Researcher: This site mixes greasy side chains with histidines and acidic groups, beside an exposed strand edge. A binder has to cover the nonpolar surface without leaving polar groups stranded. The target is a glyoxalase-like domain-containing protein from Actinomycetes.

Target sequence: MTPPAEHPAFDHLLHYVPDVPEAVAAYRATGLPAHTNEAMPGFHNGGWRLDTRYVEILTVTDPQAVRTSLFARGVELLRPAIEALPGPAGAITFAVNVDDARATAARLRAAGHEVAEFEVELAEHGVSFVEVFVLDGPPWHPFFITYDPPRDALLAAVDPDAFERGPHDLTGLVVSARDPRAAARDLGELIGIEPTGSSLQLPGAAVHFEKGDREGLTAVTVSGDGPAPAVDVEGLGVRFGP

Starting minibinder, 65 residues: SPDDSIEVERYRVGNDVTIIIIIRFGGKKPTIIVRYNNDDGTDDDDIDALPALVLLLALSMLRLL

The two are predicted to dock like this:
């Protein structure tokens, strides 16, 4: 079953780390051309960009500055997913691009979910996006996003040299679950994609569920060669393959 | 940066509260404006919890732009 008005697709993965420059160096050591952005009060991020899809590498650095007490509590949205990590770093959640995130929010509310909507504007750039978070599910479940202008249009306007595009492609996400088939059904109902066994064919990155004691994102699959068939990068498995 | 600032505005219409967070950075970085509605029932100070994830996404978009 595919909802006709939503067209869900992978947008980006969130990889929480203690130190962004060190994590970026670790990505680059495996052949993935991550970058570091300028730090902000209480925040630091970087990323590995493929196209309209990317991996965000992020941390909340120091909420203690008097003027940034607001940021000290901002971690509360992320904290359940961060605390679910088996160590100090790992993938915490991901975003699903949809045609109209407000319409997705309405569907989710009609299905009985508790939902929060945020509109964000980058005032000088004429760019905005709507984010929709599902508050009553597992902390690793995705949020939904719609950009204005749409993400393909945004990317088409970018200087081709704005980011380093290496030869690798992100092909999938791996989720550990106690009952992989039930987890695939639950995520499939949320996103509006019928599962195939223990997998969801989410355009842009398949989601594969594997049996384990931990519930959450554990690895990504990447096409292309790496230093080994599988490596650990800051608590995230990276599995290289065809 | 020493020129950075954060403003928070609340607008109540009946039971609905609209929250607007305006974040300004010194230099060339754009102003970030976050808008959301908070259901009535409490004047909740959870405003501190909401901007961090949104700002991180905005910073990812700034890299692209």
């Amino acid at each position: 079953m595919t909802p006709p008005a939503e067209h869900p697709a992978f947008d980006h993965l969130l990889h929480y780390v203690p130190d962004v420059p060190e994590a970026v160096a670790a990505y680059r050591a495996t052949g993935l051309p991550a970058h570091t952005n300028e730090a902000m009060p209480g925040f630091h991020n970087g990323g590995w960009r493929l196209d309209t899809r990317y991996v965000e590498i992020l941390t909340v650095t120091d909420p203690q500055a008097v003027r940034t007490s607001l940021f000290a509590r901002g971690v509360e949205l992320l904290r359940p997913a961060i605390e679910a990590l088996p160590g100090p770093a790992g993938a915490i959640t991901f975003a699903v691009n949809v045609d109209d995130a407000r319409a997705t929010a309405a569907r989710l509310r009609a299905a009985g979910h508790e939902v929060a909507e945020f509109e964000v504007e980058l005032a000088e750039h004429g760019v905005s996006f709507v984010e929709v978070f599902v508050l009553d599910g597992p902390p690793w479940h995705p949020f939904f996003i719609t950009y204005d202008p749409p993400r393909d249009a945004l990317l088409a306007a970018v200087d081709p040299d704005a980011f380093e595009r290496g030869p690798h492609d992100l092909t999938g996400l791996v989720v550990s679950a106690r009952d992989p088939r039930a987890a695939a059904r639950d995520l499939g109902e949320l996103i509006g994609i019928e599962p195939t066994g223990s997998s969801l064919q989410l355009p842009g990155a398949a989601v594969h569920f594997e049996k384990g004691d931990r519930e959450g994102l554990t690895a990504v699959t990447v096409s292309g060669d790496g230093p080994a068939p599988a490596v650990d990068v800051e608590g995230l498995g990276v599995r290289f393959g065809p | 940066s020493p020129d950075d600032s954060i403003e928070v505005e609340r607008y109540r219409v009946g039971n609905d509260v609209t929250i607007i967070i305006i974040i300004r950075f010194g230099g060339k970085k754009p102003t970030i404006i976050v808008r959301y509605n908070n259901d009535d029932g409490t004047d909740d100070d959870d405003i501190d919890a909401l901007p961090a994830l949104v700002l991180l996404l905005a910073l990812s978009m700034l890299r692209l732009l």

Modeller: The structures are computed, not measured, so read every effect on binding as a prediction. The binder's third strand pairs with the target's edge from Glu119 to Ala123, while its helix lies across the mixed surface.

Researcher: Is the design with I33V in the third strand, plus A52M and A58N in the helix, worse at binding than the start?

Modeller: Yes, it is predicted to be worse, so the start remains the running best. Originally, binder Ile33 pairs backbones with target Glu121, Ala52 rests against target Gly74, and Ala58 grazes target Val120, Leu122 and Phe129. The variant has no reliable placement, and no single substitution can be blamed.

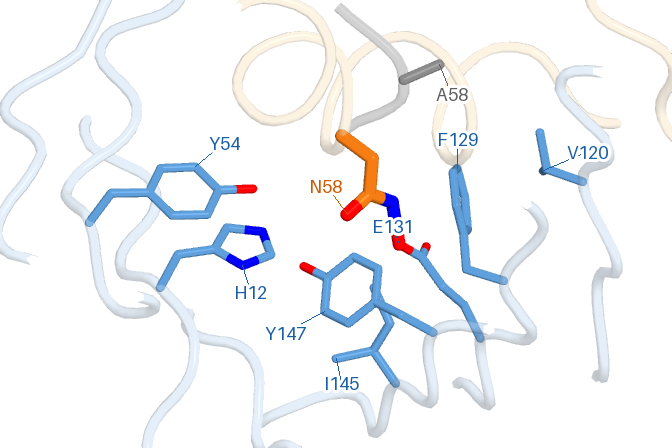
A58N near target His12, Phe129 and Glu131, with the old side chain gray, the new one orange and target residues blue. Each close-up shows one of several predicted models, with close polar atoms joined by dashes; the text counts only contacts that most of the models share.

Researcher: Rate V54Y, in the helix: helps, hurts, or neutral?

Modeller: It hurts predicted binding and is dropped. Binder Val54 sits against target Phe118 and Val120. With tyrosine, no dependable binding arrangement emerges, possibly because the ring is too large for that space.

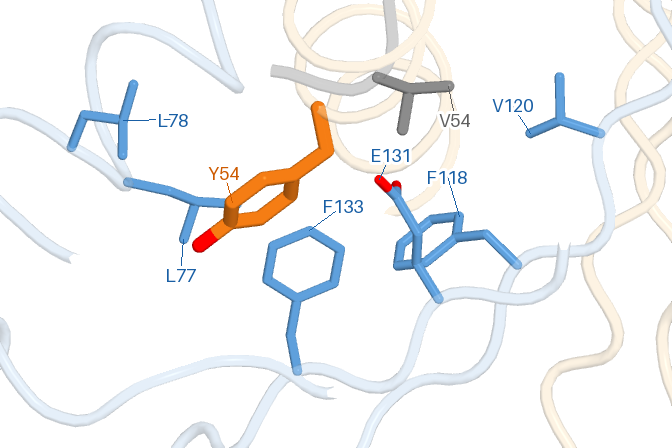
V54Y beside target Phe118, Val120 and Phe133.

Researcher: How does R35I, in the third strand, affect the thermodynamic favourability of binding?

Modeller: It is predicted to go down, so arginine stays. Binder Arg35 pairs backbones with target Glu119 and forms a salt bridge with target Glu121. Isoleucine cannot supply that charge, a plausible reason, though the variant's position is uncertain.

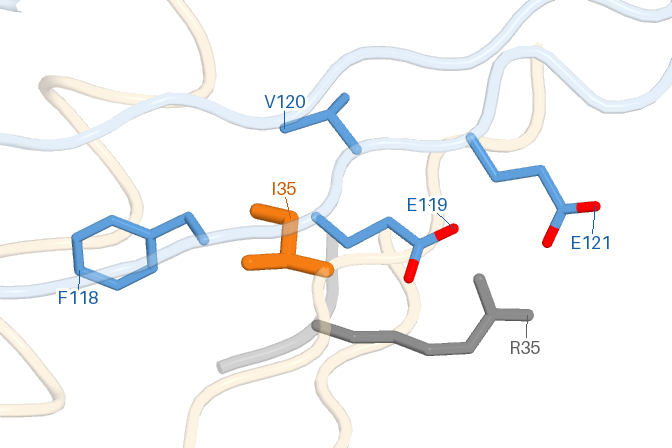
R35I beside target Glu119 and Glu121.

Researcher: Tighter or looser binding after I33F, R35F and Y36I, all in that strand?

Modeller: Looser, by prediction, and none is kept. Binder Ile33 and Arg35 hold the target's strand edge, and Tyr36 leans on target Phe118. The changes remove a positive charge and reshape the strand's surface, but without a trustworthy complex their effects cannot be traced.

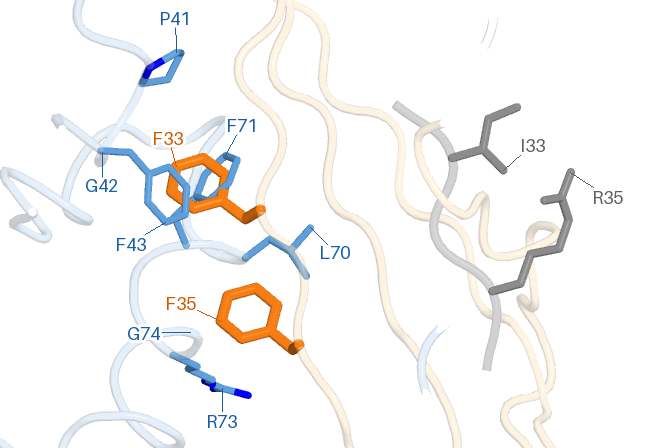
I33F and R35F, with the variant laid onto the earlier design's pose and target Phe43, Leu70 and Phe71 drawn.

Researcher: Is the helix variant S60Y worse at binding than the running best?

Modeller: No, it is predicted to be better, and becomes the running best. Binder Ser60 hydrogen-bonds to target Asn45 and Glu56 and touches Tyr54. Tyrosine keeps the Tyr54 contact, reaches target His35 and Gly46, and hydrogen-bonds to Arg49. Its ring probably fills spare room while its hydroxyl suits the polar surroundings, outweighing a lost hydrogen bond between binder Arg63 and target His35.

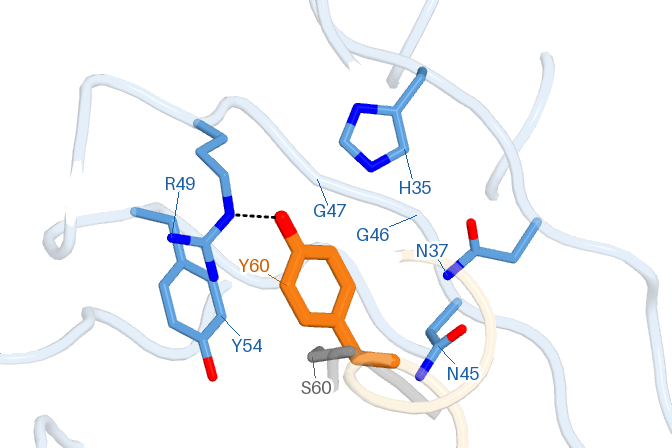
S60Y among target His35, Gly46, Arg49 and Tyr54.

Researcher: Does P30V, early in the third strand, help, hurt, or do neither?

Modeller: It helps in the prediction and is carried forward. Proline only skims target Ala123, and valine only skims Glu124, so local contacts explain little. Elsewhere, binder Asp4 and Ile6 gain target Pro41, and binder Phe25 gains target Glu38, which suggests an indirect effect on how the sheet sits.

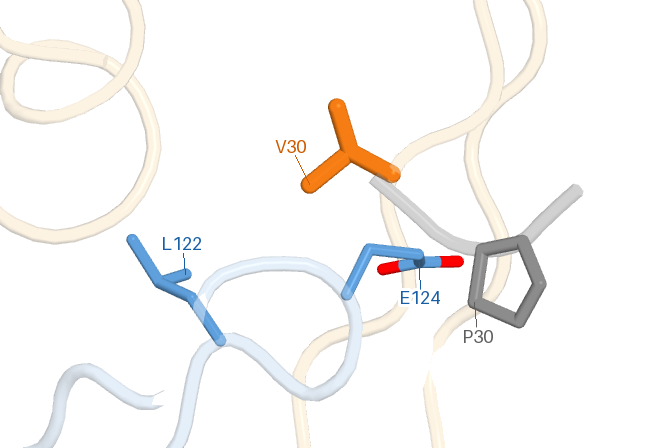
P30V near target Leu122 and Glu124, with the old binder laid onto the new pose.

Researcher: What happens to the favourability of binding with D48N and P51I in the helix?

Modeller: It is computed to rise, and both are kept. Binder Asn48 gives up aspartate's salt bridge to target Arg73, but still touches it and adds Leu70. Binder Ile51 retains target Phe118 and also reaches Leu70. Replacing proline may steady the helix too, though the two contributions cannot be separated.

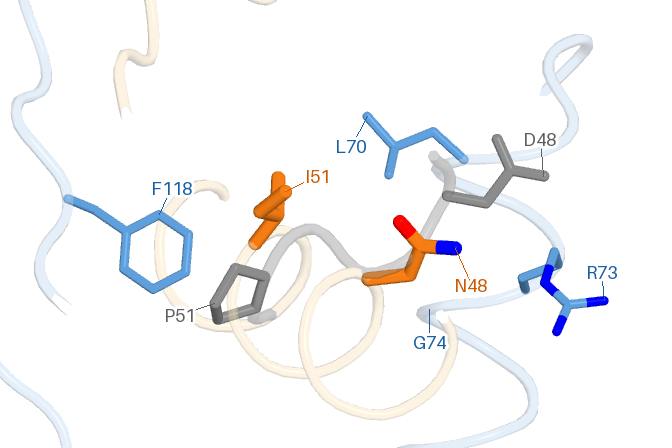
D48N and P51I near target Leu70, Arg73 and Phe118, with the old binder laid onto the new pose.

Researcher: Tighter or looser after D45P, near the start of the helix?

Modeller: Neither, really, as modelled, so aspartate stays. Binder Asp45 forms a salt bridge with target Arg73, whereas proline makes no lasting contact. That bridge may be worth little, or its loss may be offset by binder Leu55 meeting target Leu70.

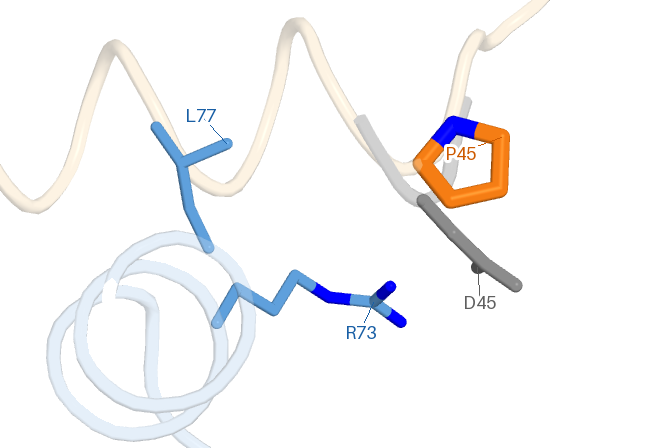
D45P near target Arg73 and Leu77.

Researcher: Does the V54I design bind worse than the running best?

Modeller: No, it is predicted to be equivalent and is not adopted here. Both side chains touch target Phe118, Val120 and Phe133, though isoleucine loses Glu131. This nonpolar patch seems to tolerate a slightly larger branched residue.

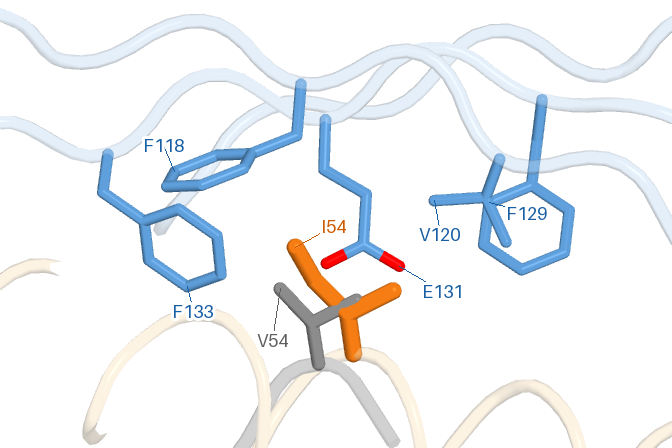
V54I against target Phe118, Val120 and Phe133.

Researcher: How do you rate R63Q, near the helix's far end?

Modeller: Neutral for predicted binding, and arginine remains. Binder Arg63 hydrogen-bonds to target His35, Asn37 and the Ala162 backbone. Glutamine instead lies against target Asn37, Glu38 and Met40, bonding to the Glu38 backbone. One polar arrangement apparently stands in for the other.

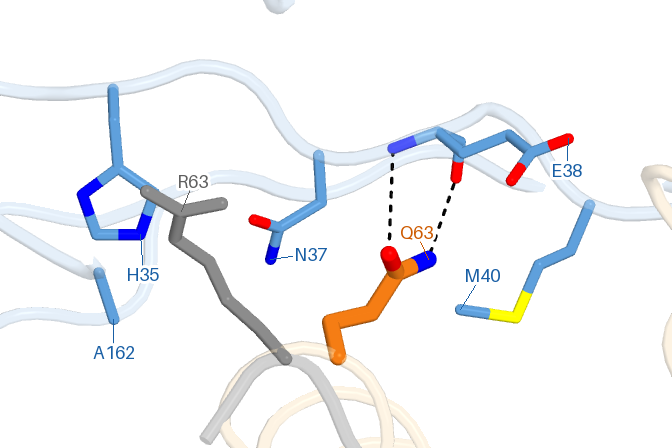
R63Q among target His35, Asn37, Glu38 and Ala162.

Researcher: How do the helix substitutions A49Y, V54I and L57K together affect the favourability of binding?

Modeller: It goes up in the prediction, and all three join the running best. Binder Tyr49 extends alanine's contact with target Leu77 to Leu78. Binder Leu57 touches target His12 and Glu131; lysine keeps His12, lies along Phe129 and Tyr147, and hydrogen-bonds to Tyr54 and Tyr147. A hydrocarbon stem with a polar tip plausibly suits those rings and hydroxyls. Since V54I alone is neutral, the gain probably involves one or both of the others.

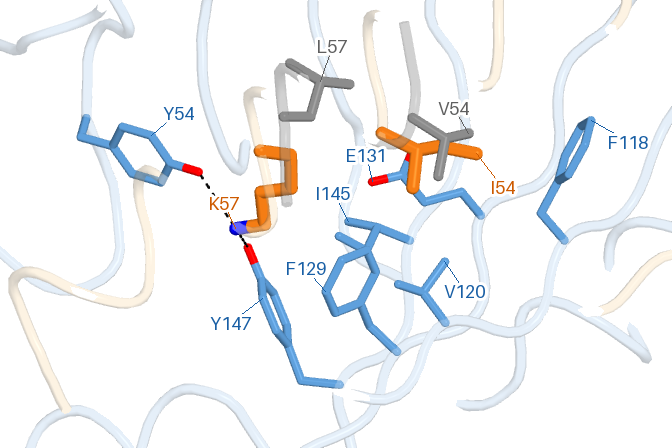
L57K and V54I among target Tyr54, Phe118, Phe129 and Tyr147.

Researcher: Tighter or looser with L56V and A58E in the helix?

Modeller: Far looser, by prediction, so both are discarded. Binder Leu56 contacts target Phe43, Leu58 and Asn45, while the shorter valine holds nothing consistently. Binder Ala58 touches target Phe129; glutamate there hydrogen-bonds to target His12 but approaches the acidic Glu56 and Glu131. The binder also shifts. Lost packing and charge repulsion could both contribute.

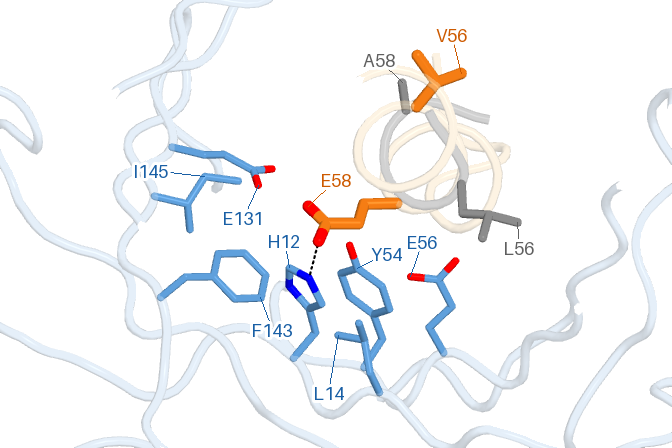
L56V and A58E near target His12, Glu56 and Glu131, with the old binder laid onto the new pose.

Researcher: Is the N48I design a worse binder than the running best?

Modeller: Yes, it is expected to be worse, so asparagine stays. Binder Asn48 now just brushes target Leu70 and Leu77, whereas isoleucine settles against Leu70, Phe71 and Arg73. Binder Ile6 loses target Phe71, but the contacts do not clearly explain the decline.

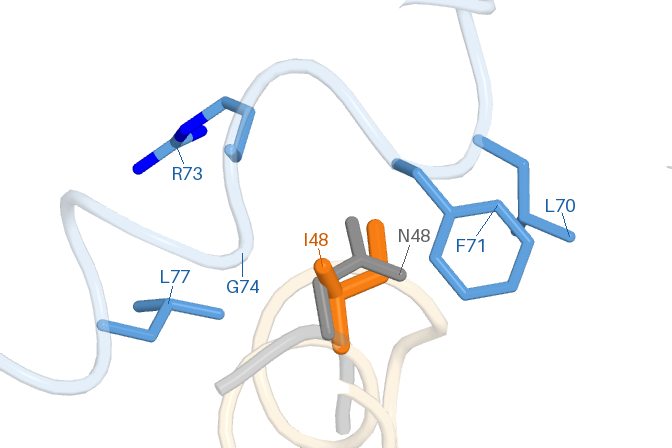
N48I beside target Leu70, Phe71 and Arg73.

Researcher: Rate I54R: helpful, harmful, or neutral?

Modeller: Very harmful to predicted binding, and it is rejected. Binder Ile54 nestles against target Phe118, Val120 and Phe133. Arginine loses Phe118 and gains a salt bridge to target Glu131, while binder Tyr60 loses a hydrogen bond to target His35. Putting a long, charged group in this greasy patch probably costs more than the bridge repays.

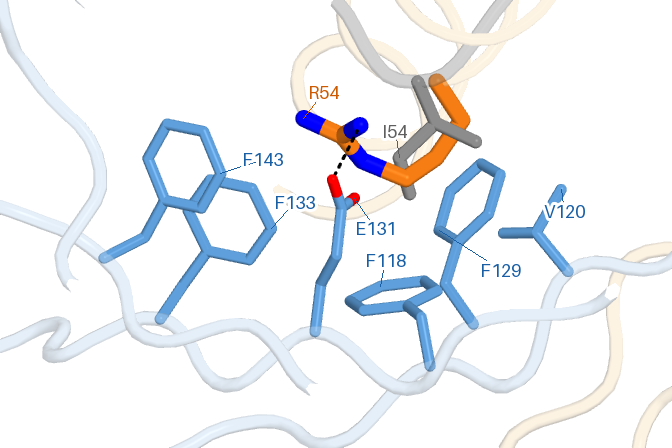
I54R among target Phe118, Val120, Glu131 and Phe133.

Researcher: How does binding favourability respond to V34P in the third strand, D43K in a loop and A52L in the helix?

Modeller: It is predicted to increase, and all three carry forward. Binder Ala52 scarcely reaches the target, but leucine fits against its Phe43, Val60, Phe71 and Leu78. Binder Pro34 has less contact with target Phe118 than valine does, and neither residue at binder position 43 engages the target steadily. Filling the nonpolar hollow is an attractive explanation, although no design isolates it.

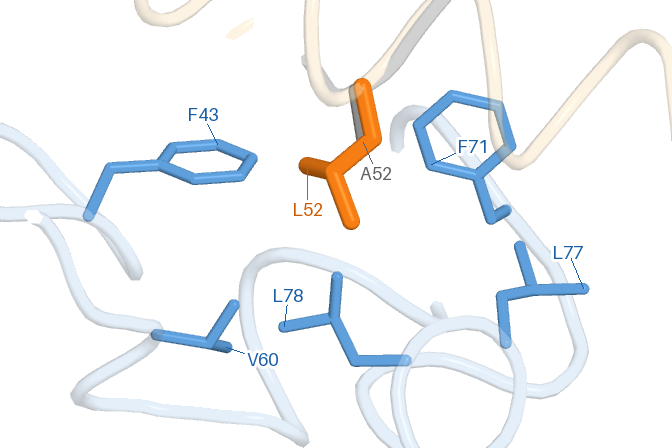
A52L among target Phe43, Val60, Phe71 and Leu78.

Researcher: Tighter or looser after the neighbouring helix substitutions L55Y and L56I?

Modeller: Much looser, as computed, so both leucines stay. Binder position 55 trades target Phe43 for Phe71. Binder position 56 keeps target Leu58 and gains Phe43, but loses its packing and backbone hydrogen bond with Asn45. Leucine's shape may matter at either position.

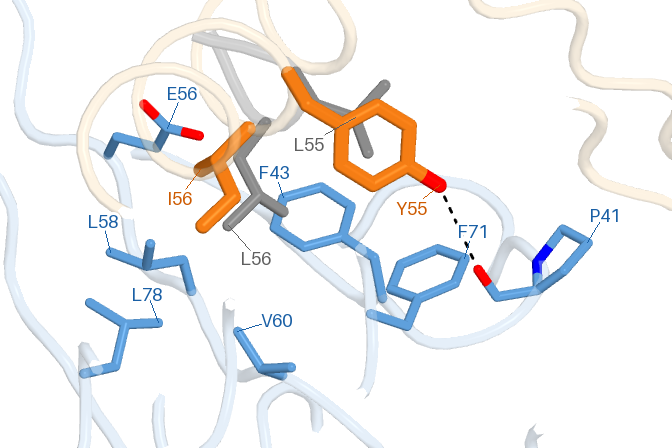
L56I and L55Y near target Phe43, Leu58 and Phe71.

Researcher: Is binding worse with Y49K, L59D and Y60A along the helix?

Modeller: Yes, it is predicted to be far worse, and none is retained. Binder position 49 exchanges target Leu78 and Ala81 for Leu77. Binder Asp59 still touches target Met40 and adds a hydrogen bond to Asn45, but brings charge to a nonpolar contact. Binder Ala60 touches target Tyr54 and Glu56, losing tyrosine's hold on His35, Asn45 and Gly46. Removing that ring is a likely contributor, given the S60Y result.

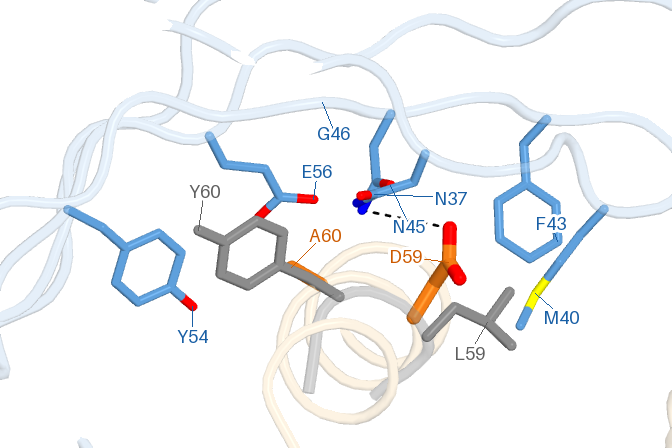
Y60A and L59D near target Met40, Asn45 and Tyr54.

Researcher: Do P34A in the strand, with L50A and R63M in the helix, help, hurt, or change nothing?

Modeller: They hurt predicted binding greatly and are dropped. Binder position 34 stays marginal to the interface. Binder Ala50 still meets target Phe118 and Phe133, with less bulk than leucine. Binder Met63 touches target Asn37 and Met40 but lacks arginine's hydrogen bonds to Asn37 and Ala162. Thinner packing and lost polar bonds are both plausible causes.

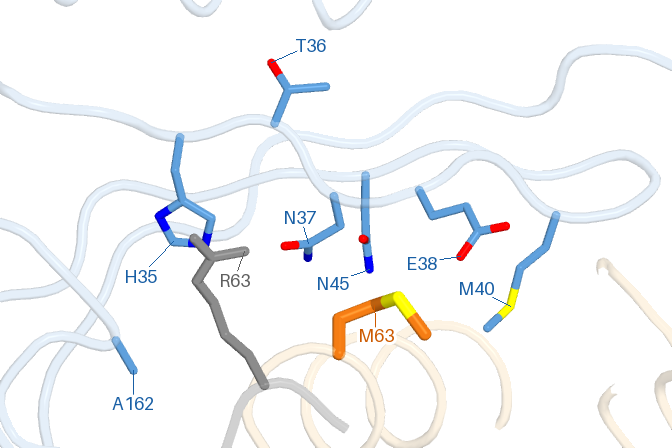
R63M among target His35, Asn37, Met40 and Ala162.

Researcher: Which design is best overall?

Modeller: The one carrying P30V, V34P, D43K, D48N, A49Y, P51I, A52L, V54I, L57K and S60Y. It is predicted to bind far better than the start, with a confidently modelled interface.

Final sequence: SPDDSIEVERYRVGNDVTIIIIIRFGGKKVTIIPRYNNDDGTKDDDINYLILLILLKALYMLRLL

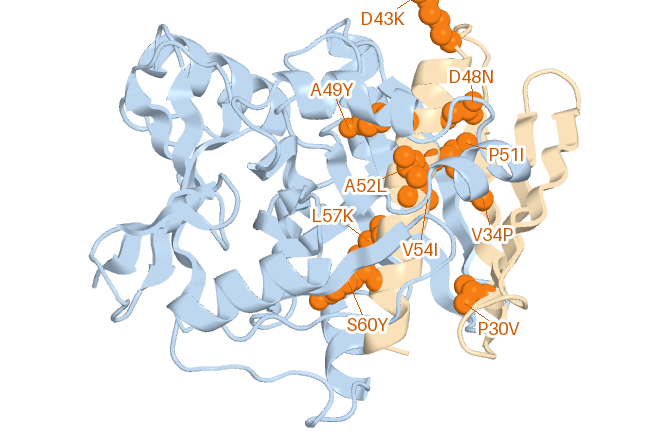
The whole final complex, with the target pale blue, the binder pale orange and side chains that differ from the start as orange spheres.

Researcher: What does this target want from a binder?

Modeller: The predictions favour a paired strand and a closely fitted helix. Binder Thr31, Ile33 and Arg35 supply the backbone pairing, with arginine's charge matching target Glu121. On the helix, they favour leucines at 50, 52, 55 and 56, and valine or isoleucine at 54, covering the nonpolar patches around target Phe43 and Phe118. Binder Tyr49 and Ile51 extend that cover. Where the target turns polar, they favour side chains that both pack and hydrogen-bond: binder Lys57, Tyr60, and arginine or glutamine at 63. Away from close contact, valine is preferred to proline at 30.

They disfavour tyrosine or arginine at binder position 54, and isoleucine at 35 or 48. Acidic residues at 58 or 59 also look unfavourable, although that evidence, like the support for Tyr49, Ile51, Lys57 and the leucines, comes from combined substitutions.